# Nanobody mutations against a Paenibacillus cyclophilin-like protein

The target is a cyclophilin-like domain-containing protein from Paenibacillus.

Target sequence: MDRTLLTLIIDATGKKTDIELPNTIPLHELLEPMLKGLNEGMALTFQASNYRYYLSSDGSEWNSMDLQQSLEDVKAMDGSYLRIEQVNSFSTI

Starting nanobody, numbered sequentially along the chain: EVQLVESGGGVVQPGGSLRLSCAASGFILSDFVMYWYRQAAGIERELIAAITTSGNTNYVDSVKGRFTISRDNSENTMYLQMNSLRAEDTGLYYCARLVVVRTPPGHLRIEFSWGQGTLVTVSS

In silico complex, binder last:
């Protein structure tokens, strides 16, 4: 299975983690396992519409992602950054 | 621990029907995107259907209109109803879920967790 190595950034917590993702799976299908598997409180009730998603090759220029696209579709390279912004957030209190 | 057990495979004539089951334990099935894959002899596993947490379904073109994925949340079980079966549908059928695996030195990987598979044979 083709995979892409990314730095995952969770804006709500500031957490940054290196992660390998299958690059042929649409992004919206990867987000739930990422959030729930990280054992973060913000992932207790996942709704994809509660998040916005951004990709950057260099960490400075960010492009919003269409959730129906895979990492392969957007030609994400190893070492890219994927940022997840919580819009309608579960509180971290 | 995540566990998936497929059942319901068998031998069937072309044009026949089978219903496959995927019993899940160790997690709430409706909290995750669930997949059906199949593998014919000598070929890599291929995706055939998926059902999202909201219940939206996706199918590859070769099975659209013939196969229906569904789930019963009270039984924590996913199903694949297969109608109008063809010889090319013969293979091992797997249900799957994406899991997060932690690898040293603290990196993460998302990969599929598979059941054991259930064999479907379509022959006259």
């Amino acid at each position: 299975m083709d995979r892409t190595l990314l730095t995952l950034i969770i804006d709500a917590t500031g957490k940054k983690t290196d992660i390998e993702l299958p690059n042929t799976i649409p992004l919206h299908e990867l987000l739930e396992p990422m959030l729930k598997g990280l054992n973060e409180g913000m992932a207790l009730t996942f709704q994809a519409s509660n998040y916005r998603y951004y990709l950057s090759s260099d960490g400075s220029e960010w492009n919003s992602m269409d959730l129906q696209q895979s990492l392969e579709d957007v030609k994400a390279m190893d070492g890219s950054y994927l940022r997840i912004e919580q819009v309608n957030s579960f509180s971290t209190i | 621990e995540v566990q998936l057990v497929e059942s319901g495979g068998g031998v069937v004539q072309p044009g026949g029907s089978l219903r496959l089951s995927c019993a899940a334990s160790g997690f709430i099935l409706s909290d995750f995107v669930m997949y059906w894959y199949r593998q014919a002899a000598g070929i890599e596993r291929e995706l055939i259907a998926a059902i999202t947490t909201s219940g939206n379904t996706n199918y590859v073109d070769s099975v659209k209109g013939r196969f229906t994925i569904s789930r019963d949340n009270s039984e924590n079980t996913m199903y694949l109803q297969m109608n109008s079966l063809r010889a090319e549908d013969t293979g091992l059928y797997y249900c799957a879920r994406l899991v997060v695996v932690r690898t040293p030195p603290g990196h993460l990987r998302i990969e599929f967790s598979w059941g054991q598979g259930t064999l479907v044979t379509v022959s006259s």

Every structure and every effect on binding described here is computed rather than measured.

## Step 1: Asp31Ala

Does Asp31Ala, in CDR1, make the nanobody a weaker binder? No, predicted binding is essentially unchanged. Asp31 hydrogen-bonds to target Lys36 through its backbone, and alanine does the same, which suggests that the acidic side chain is dispensable. The starting design remains the parent sequence.

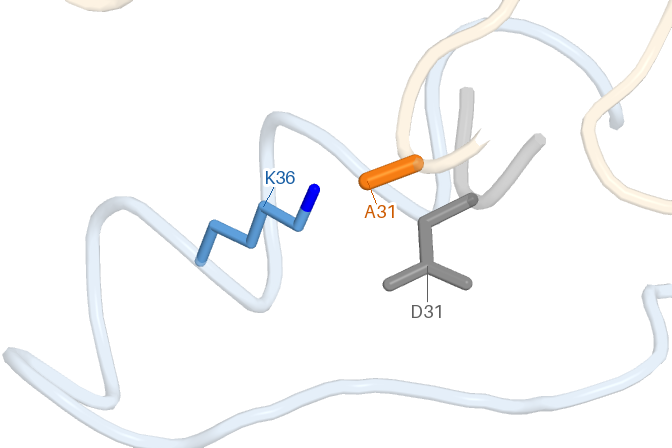
Asp31Ala beside target Lys36, with the old side chain gray, the new one orange and target residues blue. These views use one predicted model apiece and draw its polar contacts as dashes; the discussion ignores those that don't recur across predictions.

## Step 2: Arg102Leu

What's the verdict on Arg102Leu, in CDR3? Unfavourable, with far weaker predicted binding, so arginine stays. Arg102 only grazes target Gly37 and Leu38, yet the leucine variant cannot be placed reliably on the target. Such light contacts do not explain so large a loss.

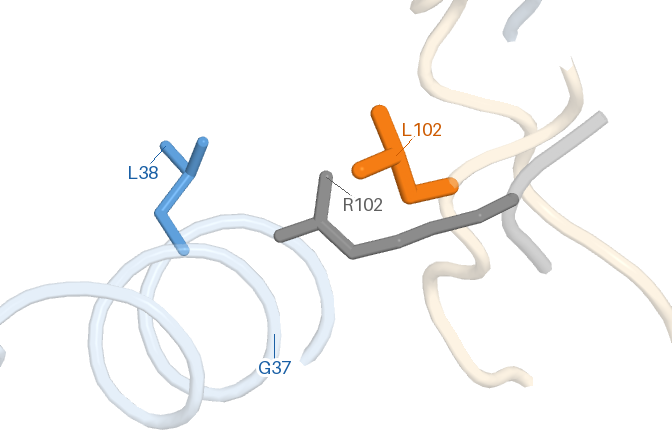
Arg102Leu near target Gly37 and Leu38.

## Step 3: Glu111Gln

Is binding worse or better with Glu111Gln, in CDR3? Better, by prediction, and the mutation joins the parent sequence. Glu111 has no consistent partner, while glutamine brushes target Arg3. Nearby, binder His107 gains packing against target Leu5 and Glu20. Removing the charge may help the loop settle, since glutamine itself adds little contact.

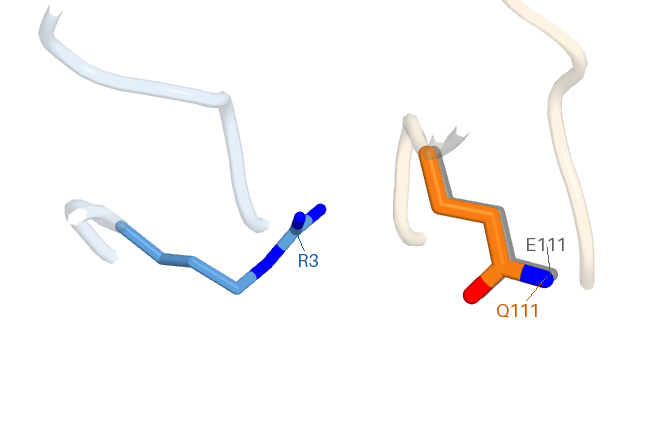
Glu111Gln with target Arg3.

## Step 4: Arg109Lys

Imagine a binder that differs from the parent sequence only by Arg109Lys, in CDR3. How would its affinity compare? It is predicted to be far lower, so we keep arginine.

Both side chains lie against target Arg3 and Glu20, but lysine lacks arginine's salt bridge to Glu20 while still holding a positive charge near Arg3. Binder Phe32 and His107 also lose packing. New polar contacts from binder Arg102 and His107 apparently fail to compensate in this setting.

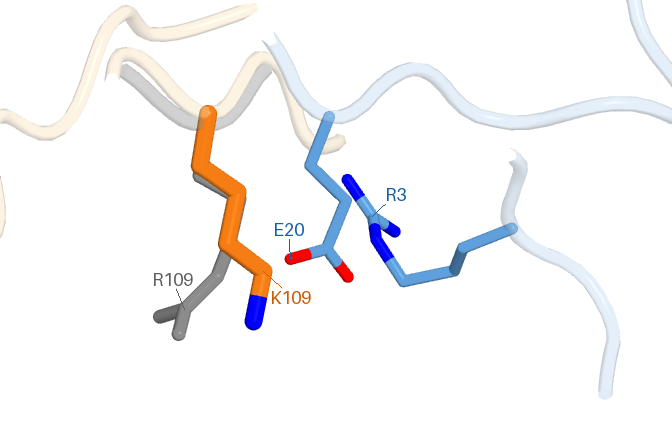
Arg109Lys alongside target Arg3 and Glu20.

## Step 5: Arg109Glu

Does reversing that charge with Arg109Glu weaken binding? Yes, the predicted loss is large, and the mutation is dropped. No dependable bound arrangement emerges. Glutamate might suit target Arg3, but it plausibly repels target Glu20, the arginine's salt-bridge partner.

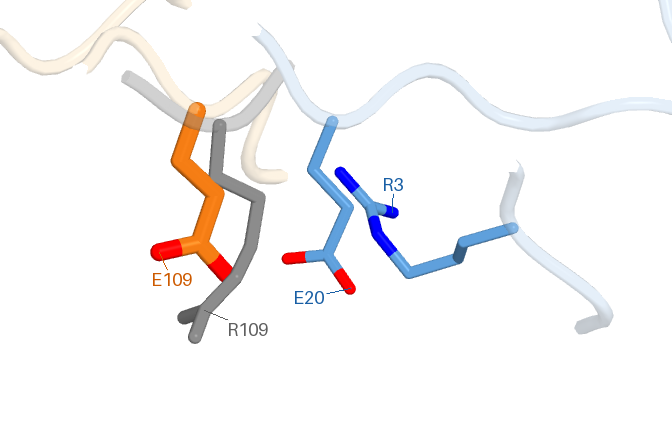
Arg109Glu with target Arg3 and Glu20.

## Step 6: Phe32Asn and Val100Pro

What's the verdict on pairing Phe32Asn in CDR1 with Val100Pro in CDR3? Favourable: modelled binding improves, and both are carried forward.

Asparagine gives up the phenylalanine's packing against target Glu32 and Lys36. Proline rests on target Gly37, as valine does. Binder His107 trades its packing against target Leu5 and Glu20 for a hydrogen bond to Asp18. Proline restricts the backbone and might steady CDR3, but neither mutation can be credited alone.

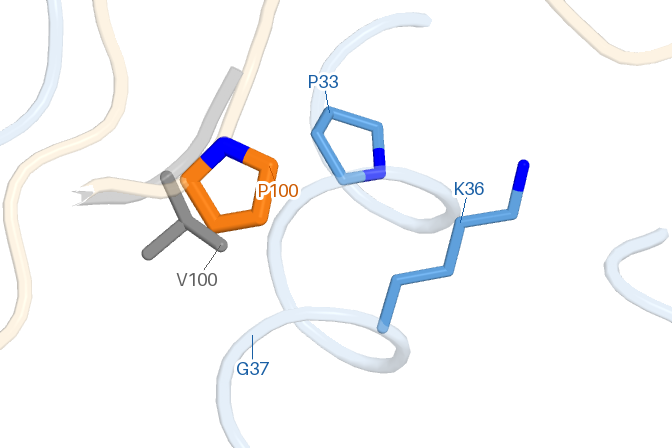
Val100Pro beside target Pro33, Lys36 and Gly37.

## Step 7: Asn58Arg

Is binding worse or better with Asn58Arg, in CDR2? It is predicted to be better, so Arg58 enters the parent sequence. Asparagine scarcely reaches target Glu29. The longer, positively charged arginine forms a salt bridge with that helix residue and lies against Pro26 in the preceding loop. Reach and complementary charge probably account for the gain.

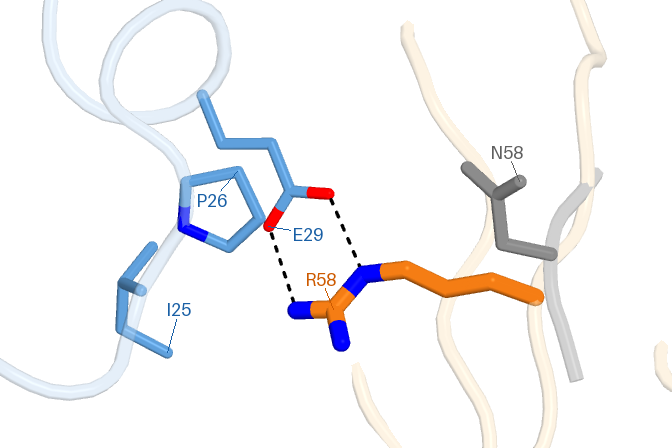
Asn58Arg with target Ile25, Pro26 and Glu29.

## Step 8: Arg102Gly

Suppose the only change is Arg102Gly, in CDR3. How would affinity compare? It is expected to be similar, and the parent sequence stands. Arginine's hydrogen bond to the backbone of target Gly37 disappears, binder Pro104 gains packing against target Leu38, and binder His107 switches from target Asp18 to Glu20.

Arginine therefore looks dispensable here. The loss in step 2 may reflect leucine itself or the earlier parent sequence.

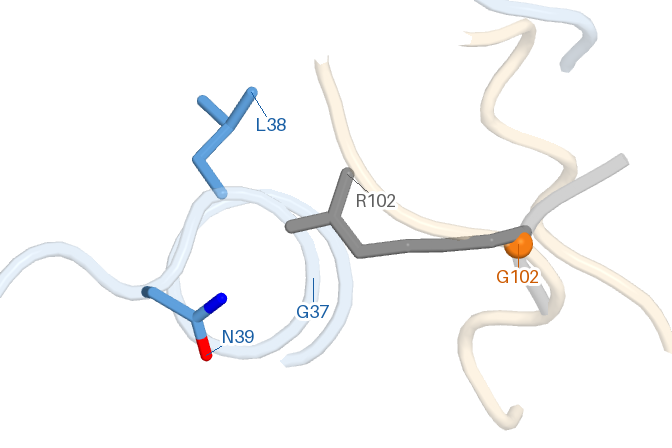
Arg102Gly near target Gly37, Leu38 and Asn39.

## Step 9: Thr52Ala

Does Thr52Ala, in CDR2, make for a weaker binder? No, computed binding is about the same, and the parent sequence is unchanged. Threonine only skims target His28 and Glu29, so alanine, which has no lasting contact, seems to give up little.

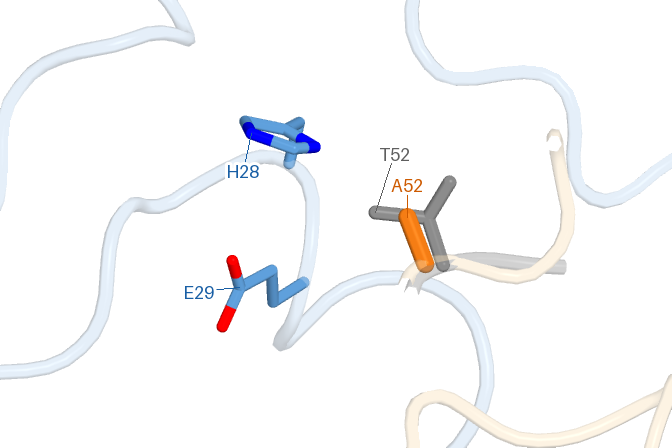
Thr52Ala beside target His28 and Glu29.

## Step 10: Tyr35Val

How should we judge Tyr35Val, in CDR1? Unfavourably: predicted binding weakens, and tyrosine stays. Tyr35 both packs against target Glu29 and hydrogen-bonds to it, whereas valine, short and without a hydroxyl, merely brushes target Ile25.

The neighbours adjust too. Binder Val33 shifts from target Glu29 to Glu32 and Pro33, and binder Leu47 replaces Arg58 against target Pro26. A looser hold on Glu29 is the likely cost.

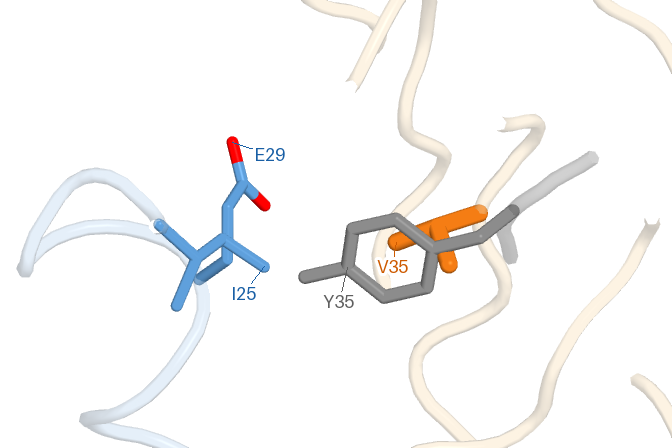
Tyr35Val with target Ile25 and Glu29.

## Step 11: Leu98Arg and Leu108Gly

Is binding worse or better with Leu98Arg and Leu108Gly together in CDR3? Far worse, the prediction says, and neither is kept.

In the parent sequence, Leu98 covers target Pro33. Leu108 nestles against target Ile19, Gly37 and Leu38 while its backbone pairs with the target strand at Asp18 and Glu20. The variant has no trustworthy placement. Putting a charge on a nonpolar patch could hurt, as could replacing a packed leucine with flexible glycine, but we cannot separate the two.

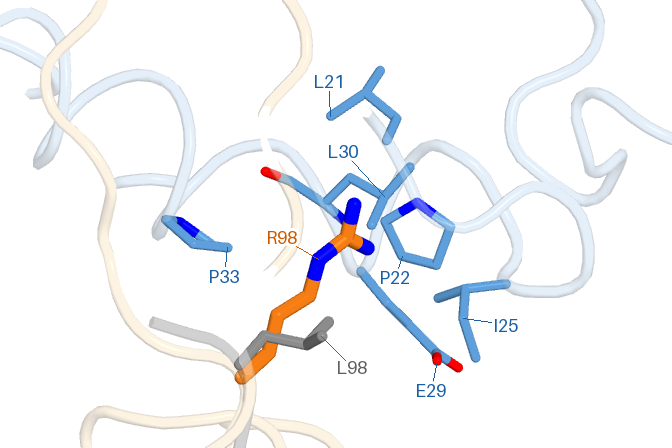
Leu98Arg, laid onto the parent sequence's pose, with target Leu21, Pro22, Ile25, Glu29, Leu30 and Pro33.

## Step 12: Arg58His and Arg109Gly

Picture the parent sequence with Arg58His in CDR2 and Arg109Gly in CDR3. Where would its affinity stand? Far lower, as modelled, so both arginines remain.

The nanobody sits differently on the target. His58 lies against target Ile25, without arginine's Glu29 salt bridge or Pro26 packing, and Gly109 loses the packing against target Arg3 and Glu20. Either loss, or both, could be responsible.

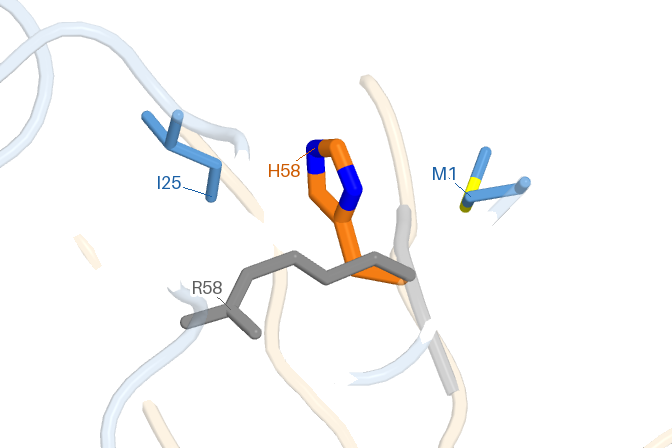
Arg58His with target Met1 and Ile25, the old binder laid onto the new pose.

## Step 13: Arg97Tyr

Does Arg97Tyr, in CDR3, weaken the interaction? No, predicted binding holds roughly level, and the parent sequence stays. Arg97 sits near the like charge of target Lys36. Tyrosine removes that pairing but finds no regular contact, which suggests the repulsion costs little.

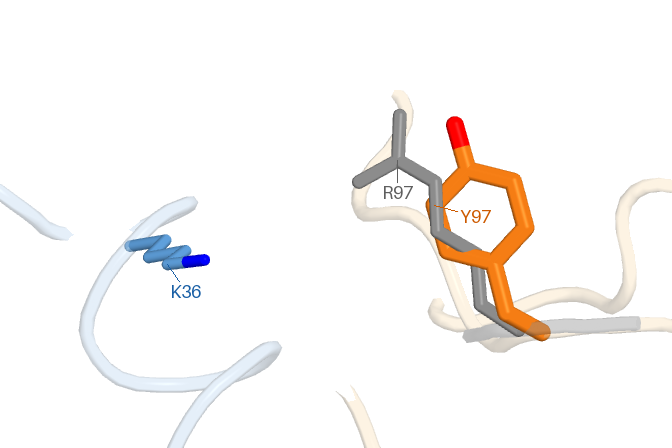
Arg97Tyr near target Lys36.

## Step 14: Asp31Asn and Arg109Lys

What's the verdict on Asp31Asn in CDR1 combined with Arg109Lys in CDR3? Neutral: computed binding is about unchanged, and neither is adopted. Both versions of binder residue 31 graze target Glu32, and lysine preserves the packing against target Arg3 and Glu20.

This contrasts with step 4. In the present parent sequence Arg109 has no salt bridge to lose, and lysine now avoids a close approach of like charges. That may explain the tolerance, though Asp31Asn could also contribute.

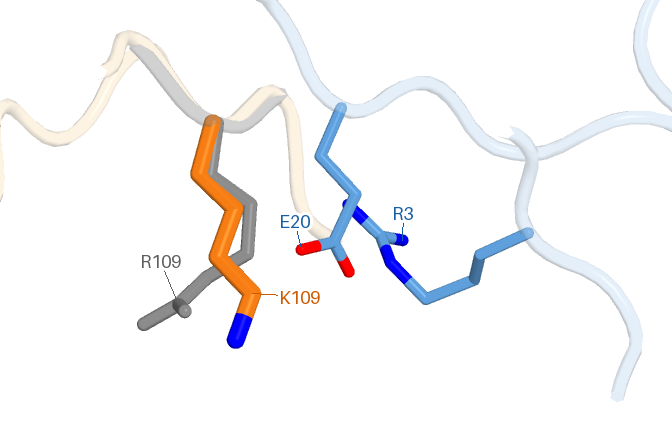
Arg109Lys beside target Arg3 and Glu20.

## Step 15: Asn32Arg

Is binding worse or better with Asn32Arg, in CDR1? Neither, by prediction, so asparagine stays. It lightly touches target Glu32 and Lys36 in the current parent sequence. Arginine forms a salt bridge with Glu32 but brings positive charge near Lys36, which also loses its packing with binder Pro100. These effects may cancel.

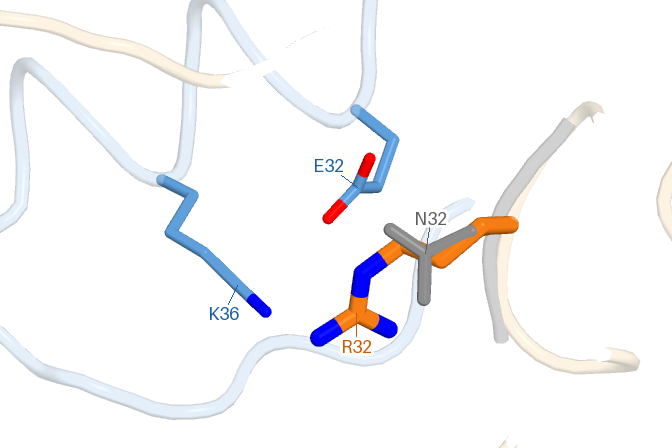
Asn32Arg with target Glu32 and Lys36.

## Step 16: Thr53Arg and His107Tyr

Imagine making just Thr53Arg in CDR2 and His107Tyr in CDR3. How would affinity compare? It is predicted to be comparable, and the pair is not carried forward.

Thr53 has no persistent contact, whereas arginine lies against target Glu32 and Phe46. Tyr107 packs against target Leu5, Asp18 and Glu20, hydrogen-bonding to Glu20 where histidine bonds to Asp18. Binder Pro100 loses its packing against target Lys36. The contacts do not clearly explain why the broader coverage brings no gain.

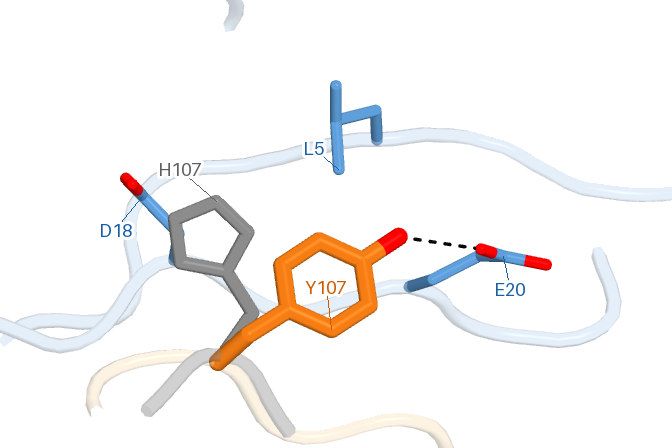
His107Tyr with target Leu5, Asp18 and Glu20.

## What does this target want from a binder?

The best design is the one from step 7, carrying Phe32Asn, Asn58Arg, Val100Pro and Glu111Gln. It is predicted to bind far better than the start.

Its sequence: EVQLVESGGGVVQPGGSLRLSCAASGFILSDNVMYWYRQAAGIERELIAAITTSGNTRYVDSVKGRFTISRDNSENTMYLQMNSLRAEDTGLYYCARLVPVRTPPGHLRIQFSWGQGTLVTVSS

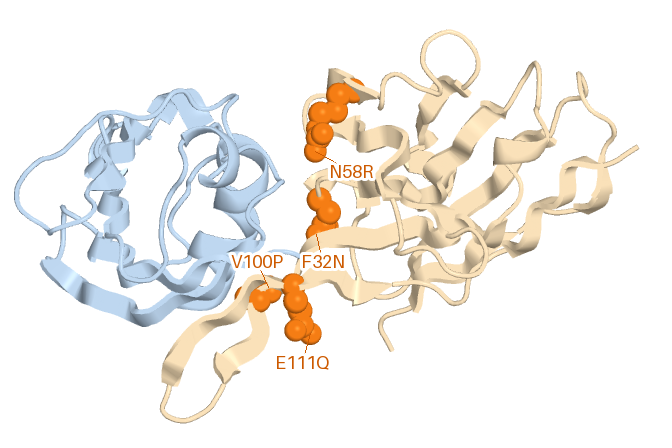
The final complex, with the target pale blue, the binder pale orange and side chains that differ from the start as orange spheres.

The predictions favour a CDR3 that pairs with the target strand at Asp18 and Glu20 through the backbones of binder Leu108 and Ile110. Nonpolar side chains cover the adjoining surface: Leu108 on target Ile19 and Leu38, Ile110 on target Leu21, Pro22 and Met34, Leu98 on target Pro33, and Phe112 on target Ile25. None is mutated alone, so their individual importance is inferred from contacts.

At target Glu29, the predictions favour an aromatic hydrogen-bond donor at binder position 35 and a long, positive side chain at 58. At binder position 109, arginine is the safest choice against target Arg3 and Glu20, with lysine tolerated in only one setting. Neutral glutamine is preferred to glutamate at 111, and Asn32 with Pro100 is favoured as a pair.

Binder positions 31, 52 and 97 appear permissive, while 102 accepts glycine but fares badly with leucine. The other changes to avoid, on these predictions, are an acid at 109, a small nonpolar residue at 35, and the joint loss of either Leu98 and Leu108 or Arg58 and Arg109.